Sequence changes in a minibinder for an acyl-CoA N-acyltransferase from Leotiomyceta

Target sequence: MPLGPFATQAEFVEQFLQKTSGQNPEWLTLVVIDKTRSPSSADEEGELAGMMTFMNTSARHLSTEIGCIVVLPEYHRTHVTTNAVGLMLQCALSDPADGGMGLRRVQWTASSMNQASIRVAERMGFRREGVLRWHYVFRGGLQAGKVGTGRVLPQGSPEDDLGRDTVVLGLCWDDWQNGAKEVVQKAMSRTK

Starting binder sequence: MTEEQKEFYEKFKKFAEERGLSKIKIISVPLSHIGYELSEKSKKRVDELIKKAGPNLLNDDFI

Modelled complex:
């Protein structure tokens, strides 16, 4: 989903936290705090590491998506991503009798140009299902710092109305029962 | 947060606490960070998120 950039913190609060996420009962944005290092803050909670979102959660179709993921650069390639995504997956796919949501599907989508995101998803047991070609337009995308596919635009298109392709990945309840649960548990055992 | 989101968060929070949060802590970000009663620690973390997740952190759809 093409979000941002936001010109100000007030725009981020209003457009993302309040409007897109906070007013939508199918969405839940979460802040992730690292507890494994000596806290630099006086509150002794640990260090801010990022945010992640349950999005498009459907009780009707027993599905959700993990997206709108930000991990601060100092926490890239650490335990943070695997543990936060792992907990979200365990909650989504665990049986209600175990306190889980009993969902059938967790979705992950990423720009085809965002290989880091795709690799994280695959490491967490997600499987590629396809590519939605020309899925979005980044209007004025070069000036906004967006990365397009680089494919030839239609004649008459503004040259900086960039195309975005979207890779779709899924992790389903049967994948969970047939090995992905153990893949996730192993990824979550990481301590650094 | 809507009432449904509060229930969603409380269910997720309970699930995560029962699995042991020794490595990370998870905090809900409310629709209006002033309209949801948060501990002082949680308020600070939400404000920190707002400061750091501004324009430069969300200029791409997915990370």
């Amino acid at each position: 989903m093409p979000l941002g950039p936001f010109a100000t913190q007030a725009e981020f609060v209003e457009q993302f936290l309040q409007k897109t996420s906070g007013q939508n009962p199918e969405w839940l944005t979460l802040v992730v705090i690292d507890k494994t290092r000596s806290p630099s803050s006086a509150d002794e909670e640990g260090e801010l590491a990022g945010m992640m979102t349950f999005m498009n959660t459907s009780a009707r179709h027993l599905s959700t998506e993990i997206g709108c993921i930000v991990v601060l650069p100092e926490y890239h390639r650490t335990h943070v991503t695997t543990n936060a995504v792992g907990l979200m997956l365990q909650c989504a796919l665990s049986d209600p009798a175990d306190g889980g949501m009993g969902l059938r599907r967790v979705q992950w989508t990423a720009s085809s140009m965002n290989q880091a995101s795709i690799r994280v998803a695959e490491r967490m047991g997600f499987r590629r299902e396809g590519v939605l070609r020309w899925h979005y337009v980044f209007r004025g995308g070069l000036q906004a710092g967006k990365v397009g596919t680089g494919r030839v635009l239609p004649q008459g298109s503004p040259e900086d109305d960039l195309g975005r392709d979207t890779v779709v990945l899924g992790l389903c309840w049967d994948d969970w029962q047939n090995g992905a649960k153990e893949v996730v548990q192993k990824a979550m055992s990481r301590t650094k | 947060m809507t009432e449904e989101q509060k229930e969603f968060y409380e269910k997720f929070k309970k699930f995560a606490e029962e699995r042991g949060l020794s490595k990370i802590k998870i905090i809900s970000v409310p629709l209006s960070h002033i309209g949801y009663e948060l501990s002082e620690k949680s308020k600070k973390r939400v404000d920190e998120l707002i400061k750091k997740a501004g324009p430069n952190l969300l200029n791409d759809d997915f990370i």

All structures and outcomes described here were predicted by computation and judged at the binding interface; none was measured.

Trial 1. Think of Ser42→Asn as a predicted upgrade to binding. In the binder's third helix, Ser42 had made no lasting contact with the target. Asparagine hydrogen-bonded to target Glu45 and the backbone of Gly46 and Leu48, and lay against Glu47 and Leu48. Its longer side chain, whose amide can both donate and accept hydrogen bonds, probably reached partners that serine could not. Nearby, binder Ser39 also bonded to target Glu45. This variant became the parent sequence.

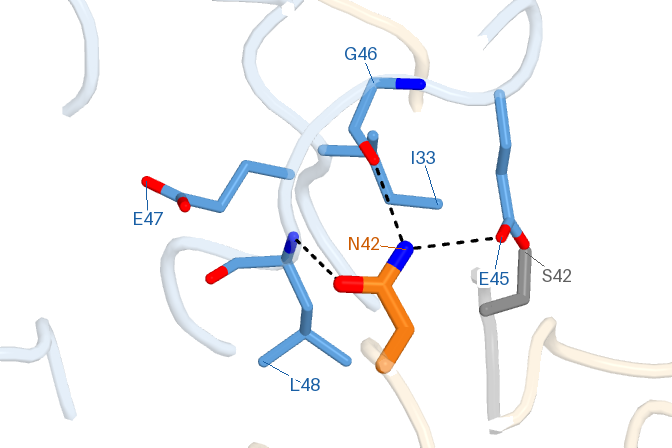
Ser42→Asn near target Glu45, Gly46, Glu47 and Leu48, with the old side chain gray, the new one orange and the target residues blue. The close-ups each come from a single predicted structure, whose polar contacts are dashed; the text counts only contacts that most of the models share.

Trial 2. Predicted binding after Glu37→Ala and Glu48→Phe: reduced. Binder loop position 37 only grazed target Glu45 with either side chain. Glu48, in the third helix, had rested on target Leu72, close to the like charge of Glu74. Phenylalanine removed that potential repulsion but scarcely reached Leu72. The lost packing may have outweighed the relief, although the two changes were not tested separately. Neither was kept.

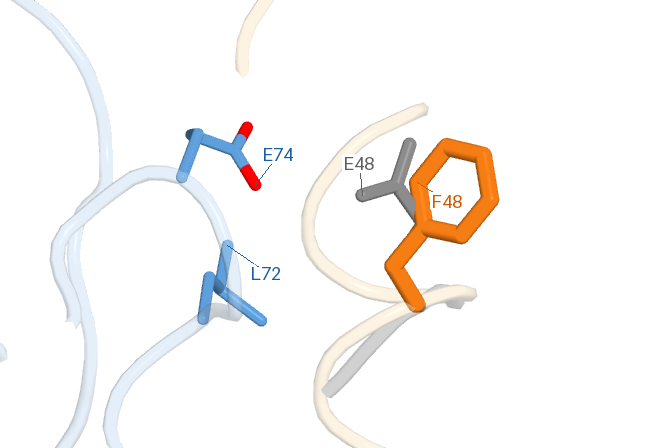
Glu48→Phe beside target Leu72 and Glu74.

Trial 3. Put simply, Asn56→Arg was predicted to leave the binder sticking about as tightly as before. Asn56, at the end of the third helix, had packed against target Lys146, whereas arginine, itself positive, hardly touched that lysine. The original contact apparently contributed little. The parent sequence was retained.

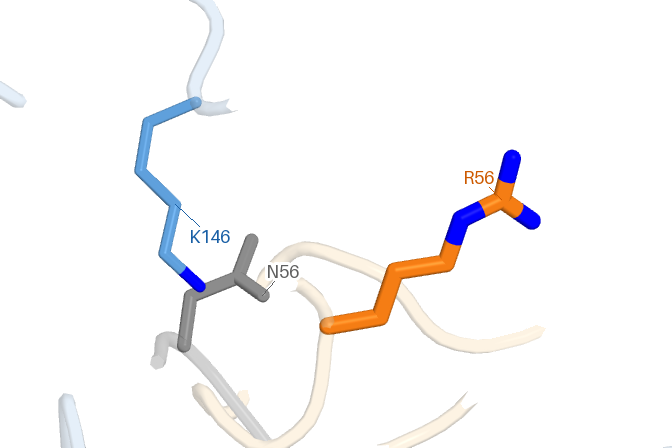
Asn56→Arg beside target Lys146.

Trial 4. Think of Tyr9→Leu with Arg45→Gln as a large downgrade to predicted binding. Tyr9, in the binder's first helix, had covered target Leu28 and Leu30; the smaller leucine reached only Leu28. In the third helix, Arg45 had formed salt bridges with target Glu47 and Glu74 and a hydrogen bond to the Leu48 backbone. Neutral glutamine merely packed against Leu48. Either the thinner hydrophobic cover or the missing charge could have been responsible, and both changes were discarded.

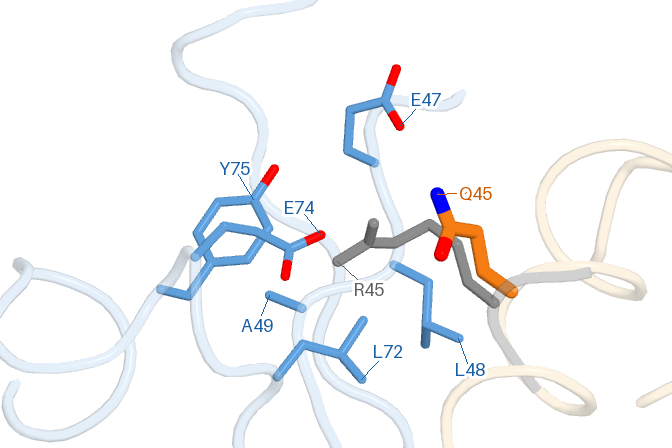
Arg45→Gln among target Glu47, Leu48, Leu72 and Glu74.

Trial 5. Modelled binding after Asn59→Asp and Asp61→Asn: improved. Together the changes moved a negative charge along the binder's C-terminal loop. Asp59 kept the main-chain hydrogen bond to target Arg164, adding a salt bridge with Lys146 and packing on Phe138. Position 61 traded a main-chain bond to target Asn114 for a bond to the Cys68 backbone and contact with Ile69, while binder Asp60 engaged Asn114. The charge seemed better placed beside the lysine, but the gain belonged to the pair. Both changes entered the parent sequence.

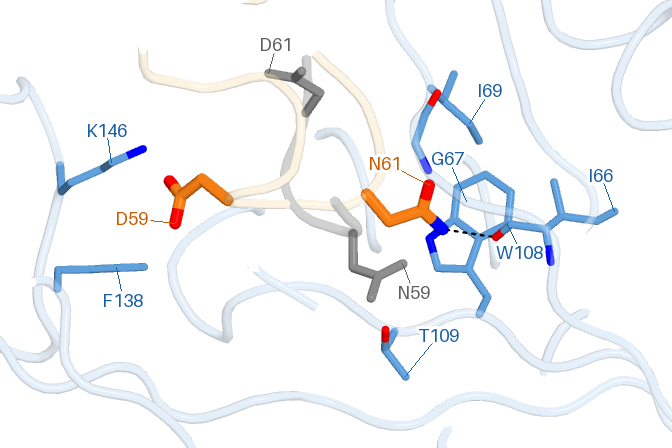
Asn59→Asp and Asp61→Asn with target Cys68, Ile69, Phe138 and Lys146.

Trial 6. Put simply, Phe12→Gly made the binder stick far less tightly in the prediction. From the first helix, Phe12 had filled a hydrophobic site formed by target Leu30, Phe54, Leu87, Met88 and Cys91. Glycine retained only a glancing contact with Cys91. Removing the ring presumably left a cavity, and glycine also tends to destabilize helices. The change was rejected.

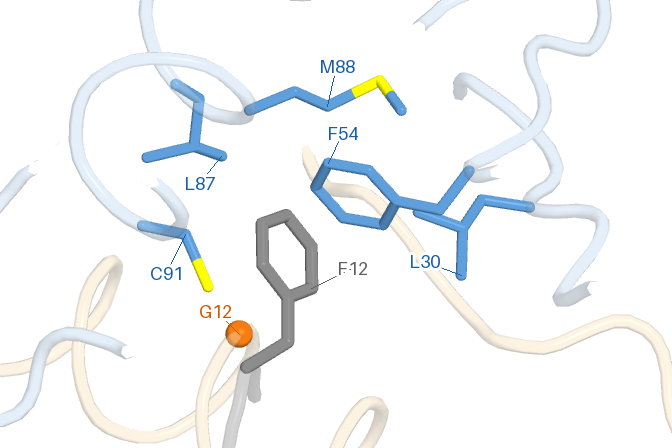
Phe12→Gly amid target Leu30, Phe54, Leu87, Met88 and Cys91.

Trial 7. Think of Phe15→Arg with Asn61→Asp as a steep predicted downgrade. Phe15, in the first helix, had lain across target Gln90, Cys91, Ser94, Gly99 and Gly100. Arginine touched Leu87 and Gln90 and hydrogen-bonded to Ser94 and the Asp98 backbone, but left Cys91 and the glycines. In the terminal loop, Asp61 exchanged the bond to target Cys68 for bonds to Ile69, Asn114 and Ser117. New hydrogen bonds evidently did not suffice, perhaps because a flat ring suited the site at position 15 better, or because the added charges were costly to shield from water. The parent sequence stood.

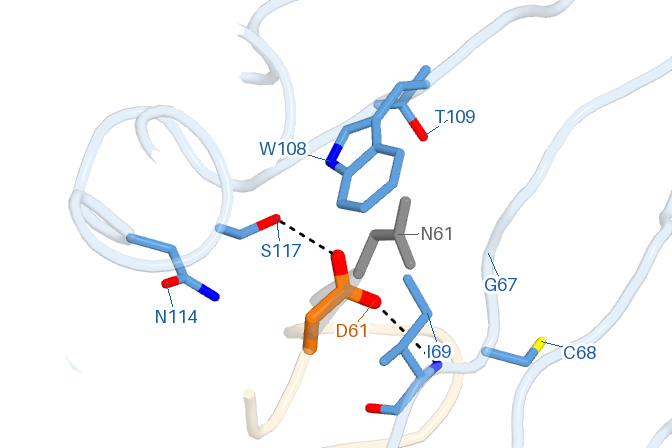
Asn61→Asp near target Cys68, Ile69, Asn114 and Ser117.

Trial 8. Expected binding after Ala16→Tyr and Asn61→Trp: reduced. In the binder's first helix, tyrosine touched only target Leu87, as alanine already had. In the terminal loop, tryptophan packed on target Ile69, Val71 and Ser117 but gave up the hydrogen bond to the Cys68 backbone. The added bulk may have been a poor exchange for that bond, though either change could have been at fault. Neither was carried forward.

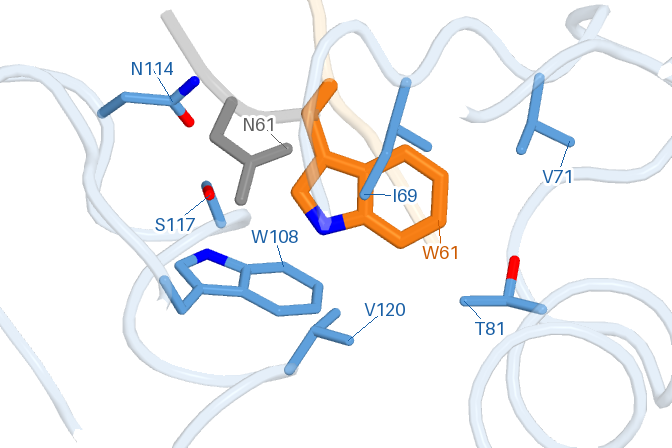
Asn61→Trp against target Ile69, Val71 and Ser117.

Trial 9. Put simply, Leu49→Ile with Asp60→Glu left the predicted grip much as it was. In the third helix, isoleucine kept leucine's contacts with target Gly50, Met51, Val70 and Leu72 and added Leu48. In the terminal loop, Asp60 had bonded to target Ser111 and Asn114 and paired with Arg164. The longer glutamate kept a main-chain bond to Asn114, touched Phe138 and paired with Lys146, which lost its salt bridge to binder Asp59. These conservative changes seemed mainly to redistribute contacts, and were not adopted.

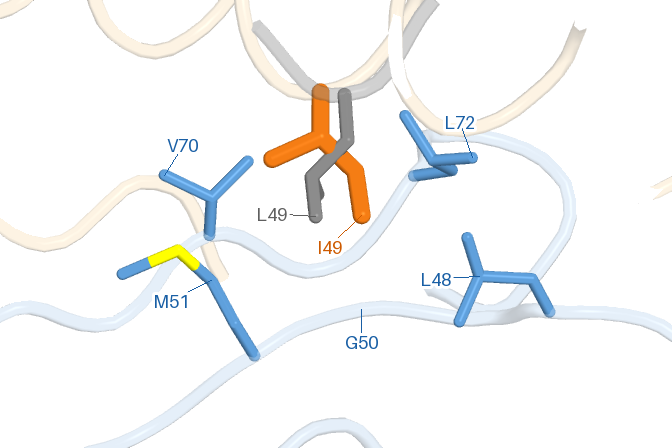
Leu49→Ile with target Leu48, Gly50, Met51, Val70 and Leu72.

Trial 10. Think of Met1→Ile with Phe12→Met as a downgrade to computed binding. At the binder's N-terminus, a backbone hydrogen bond to target Gly22 gave way to a faint contact. Met12 touched the same target residues as phenylalanine, so the contacts alone showed no deficit there. A flexible chain may fill that site less snugly than a ring, but the terminal change could also have contributed. Both were dropped.

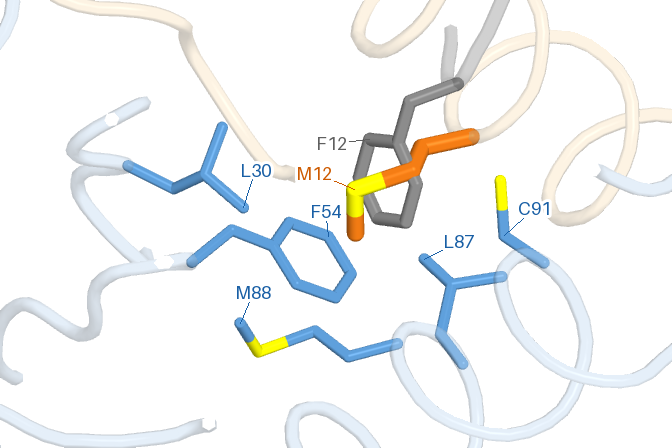
Phe12→Met within target Leu30, Phe54, Leu87, Met88 and Cys91.

Trial 11. Predicted binding after Asn42→Ser and Asn61→Asp, both reversions to starting residues: reduced. Serine lost the hydrogen bonds to target Glu45, Gly46 and Leu48, and binder Ser39 also let go of Glu45. Asp61 again bonded to target Ile69, Asn114 and Ser117 in place of Cys68. The result was consistent with the value of Asn42 seen in trial 1, and left the separate effect of Asp61 unresolved. The parent sequence kept both asparagines.

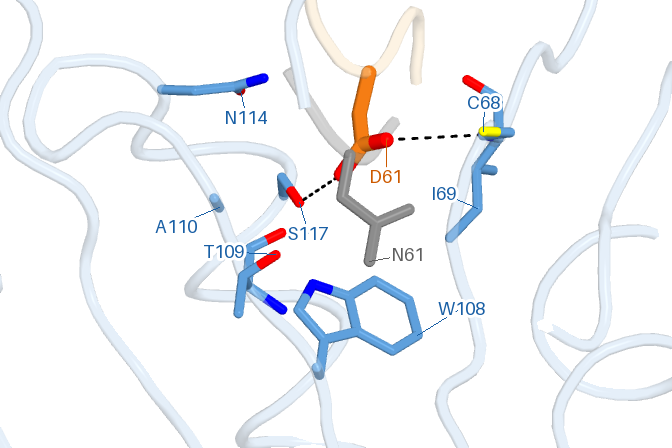
Asn61→Asp beside target Cys68, Ile69, Asn114 and Ser117.

Trial 12. Put simply, Leu57→Glu with Leu58→Thr was predicted to loosen the binder's hold. In the terminal loop, Leu57 had packed on target Phe12, Phe16, Met51 and Val70, and Leu58 on Leu3, Phe16 and Cys68, with a backbone bond to Leu3. Glutamate made only a hydrogen bond to the target's Met1 backbone, and threonine found no stable partner. Polar side chains were probably ill suited to this greasy surface. Both leucines were retained.

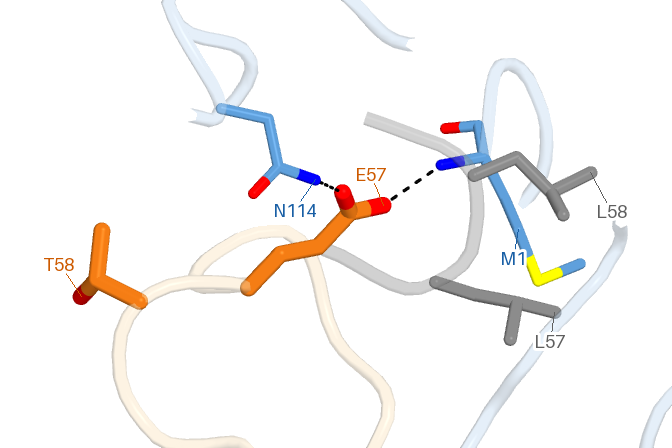
Leu57→Glu and Leu58→Thr, shown with target Met1 and Asn114.

Trial 13. Think of Ser32→Ala with Ile50→Phe as an upgrade to modelled binding. In the binder's second helix, Ser32 had lacked a consistent contact, whereas alanine settled against target Val31. In the third helix, phenylalanine kept isoleucine's contacts with target Gln9 and Phe12 and extended to Val13 and Leu17. Each change added nonpolar contact, a likely source of their joint benefit. Both joined the parent sequence.

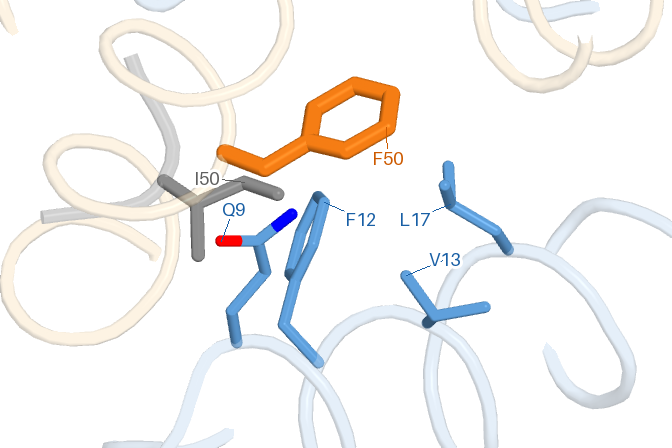
Ile50→Phe against target Gln9, Phe12, Val13 and Leu17.

Trial 14. Computed binding after Ile24→Pro: greatly reduced. Ile24, in the binder's strand, had packed on target Val32, Asn83, Ala84 and Leu87. Proline held none of these contacts, the binder shifted on the target, and binder Leu21 and Lys23 lost their backbone bonds to target Lys35. With its constrained backbone and no amide hydrogen, proline probably disrupted strand pairing as well as packing. The change was discarded.

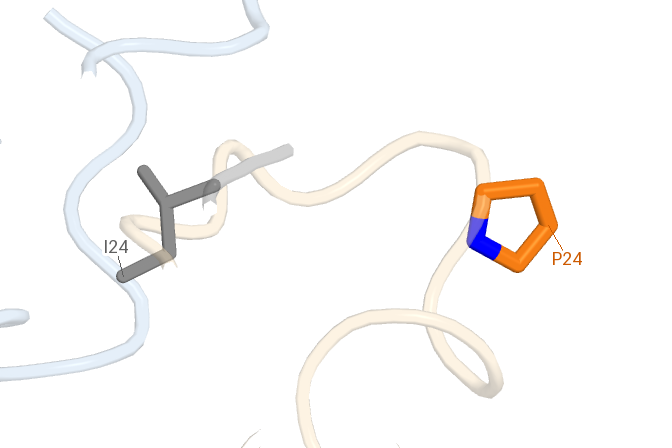
Ile24→Pro, with no target residue near enough to be drawn.

Trial 15. Put simply, Phe50→Ser with Leu57→Tyr made the binder stick less tightly in the model. Serine kept contact with target Phe12 but lost Gln9, Val13 and Leu17. Leu57 had sat against target Phe12, Phe16, Cys68 and Val70; tyrosine instead lay by Leu3, Gly4, Pro5, Ala144 and Lys146 and bonded to the Arg139 backbone. Both changes withdrew hydrophobic cover from around the target's Phe12-bearing helix, which plausibly explained the loss. The parent sequence was unchanged.

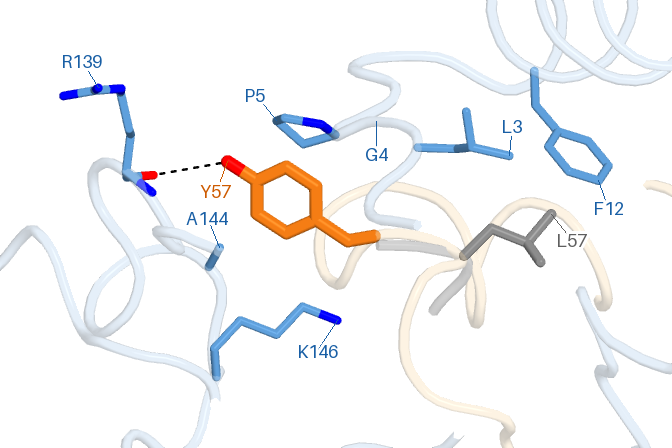
Leu57→Tyr near target Leu3, Pro5, Phe12, Arg139 and Lys146.

The best design was that of trial 13, which carried Ser32→Ala, Ser42→Asn, Ile50→Phe, Asn59→Asp and Asp61→Asn. Its interface was modelled with confidence, and it was predicted to bind far better than the starting binder.

Final binder sequence: MTEEQKEFYEKFKKFAEERGLSKIKIISVPLAHIGYELSEKNKKRVDELFKKAGPNLLDDNFI

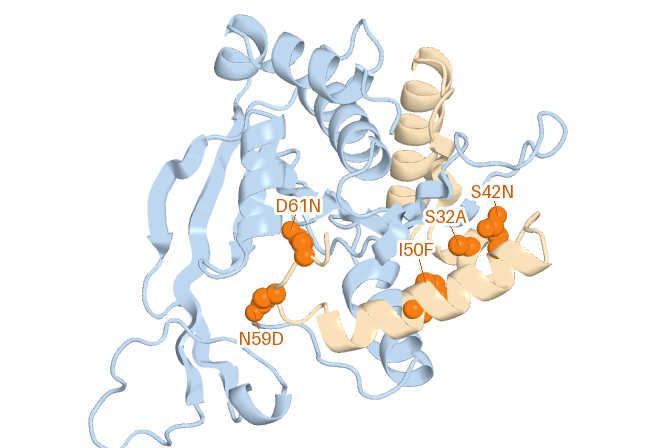
The final complex, with the target pale blue, the binder pale orange and the side chains that differ from the start shown as orange spheres.

For this target, the predictions favor hydrophobic anchors backed by well-placed polar groups. Single changes gave the clearest evidence: binder Phe12 filling the site between target Leu30, Phe54 and Met88; Ile24 in a strand paired with the target's; and Asn42 bonding to target Glu45 and the nearby backbone.

With less certainty, since they were changed in pairs, the predictions favor aromatic residues at binder positions 9, 15 and 50, alanine at 32, and leucines at 57 and 58. They also favor Arg45 facing the target's glutamates, and Asp59 together with Asn61 in the terminal loop. Position 49 appeared to accept leucine or isoleucine, and position 60 either acidic residue. They disfavor proline at 24, smaller or polar replacements for the hydrophobic anchors, and bulk that adds little packing or displaces a hydrogen bond.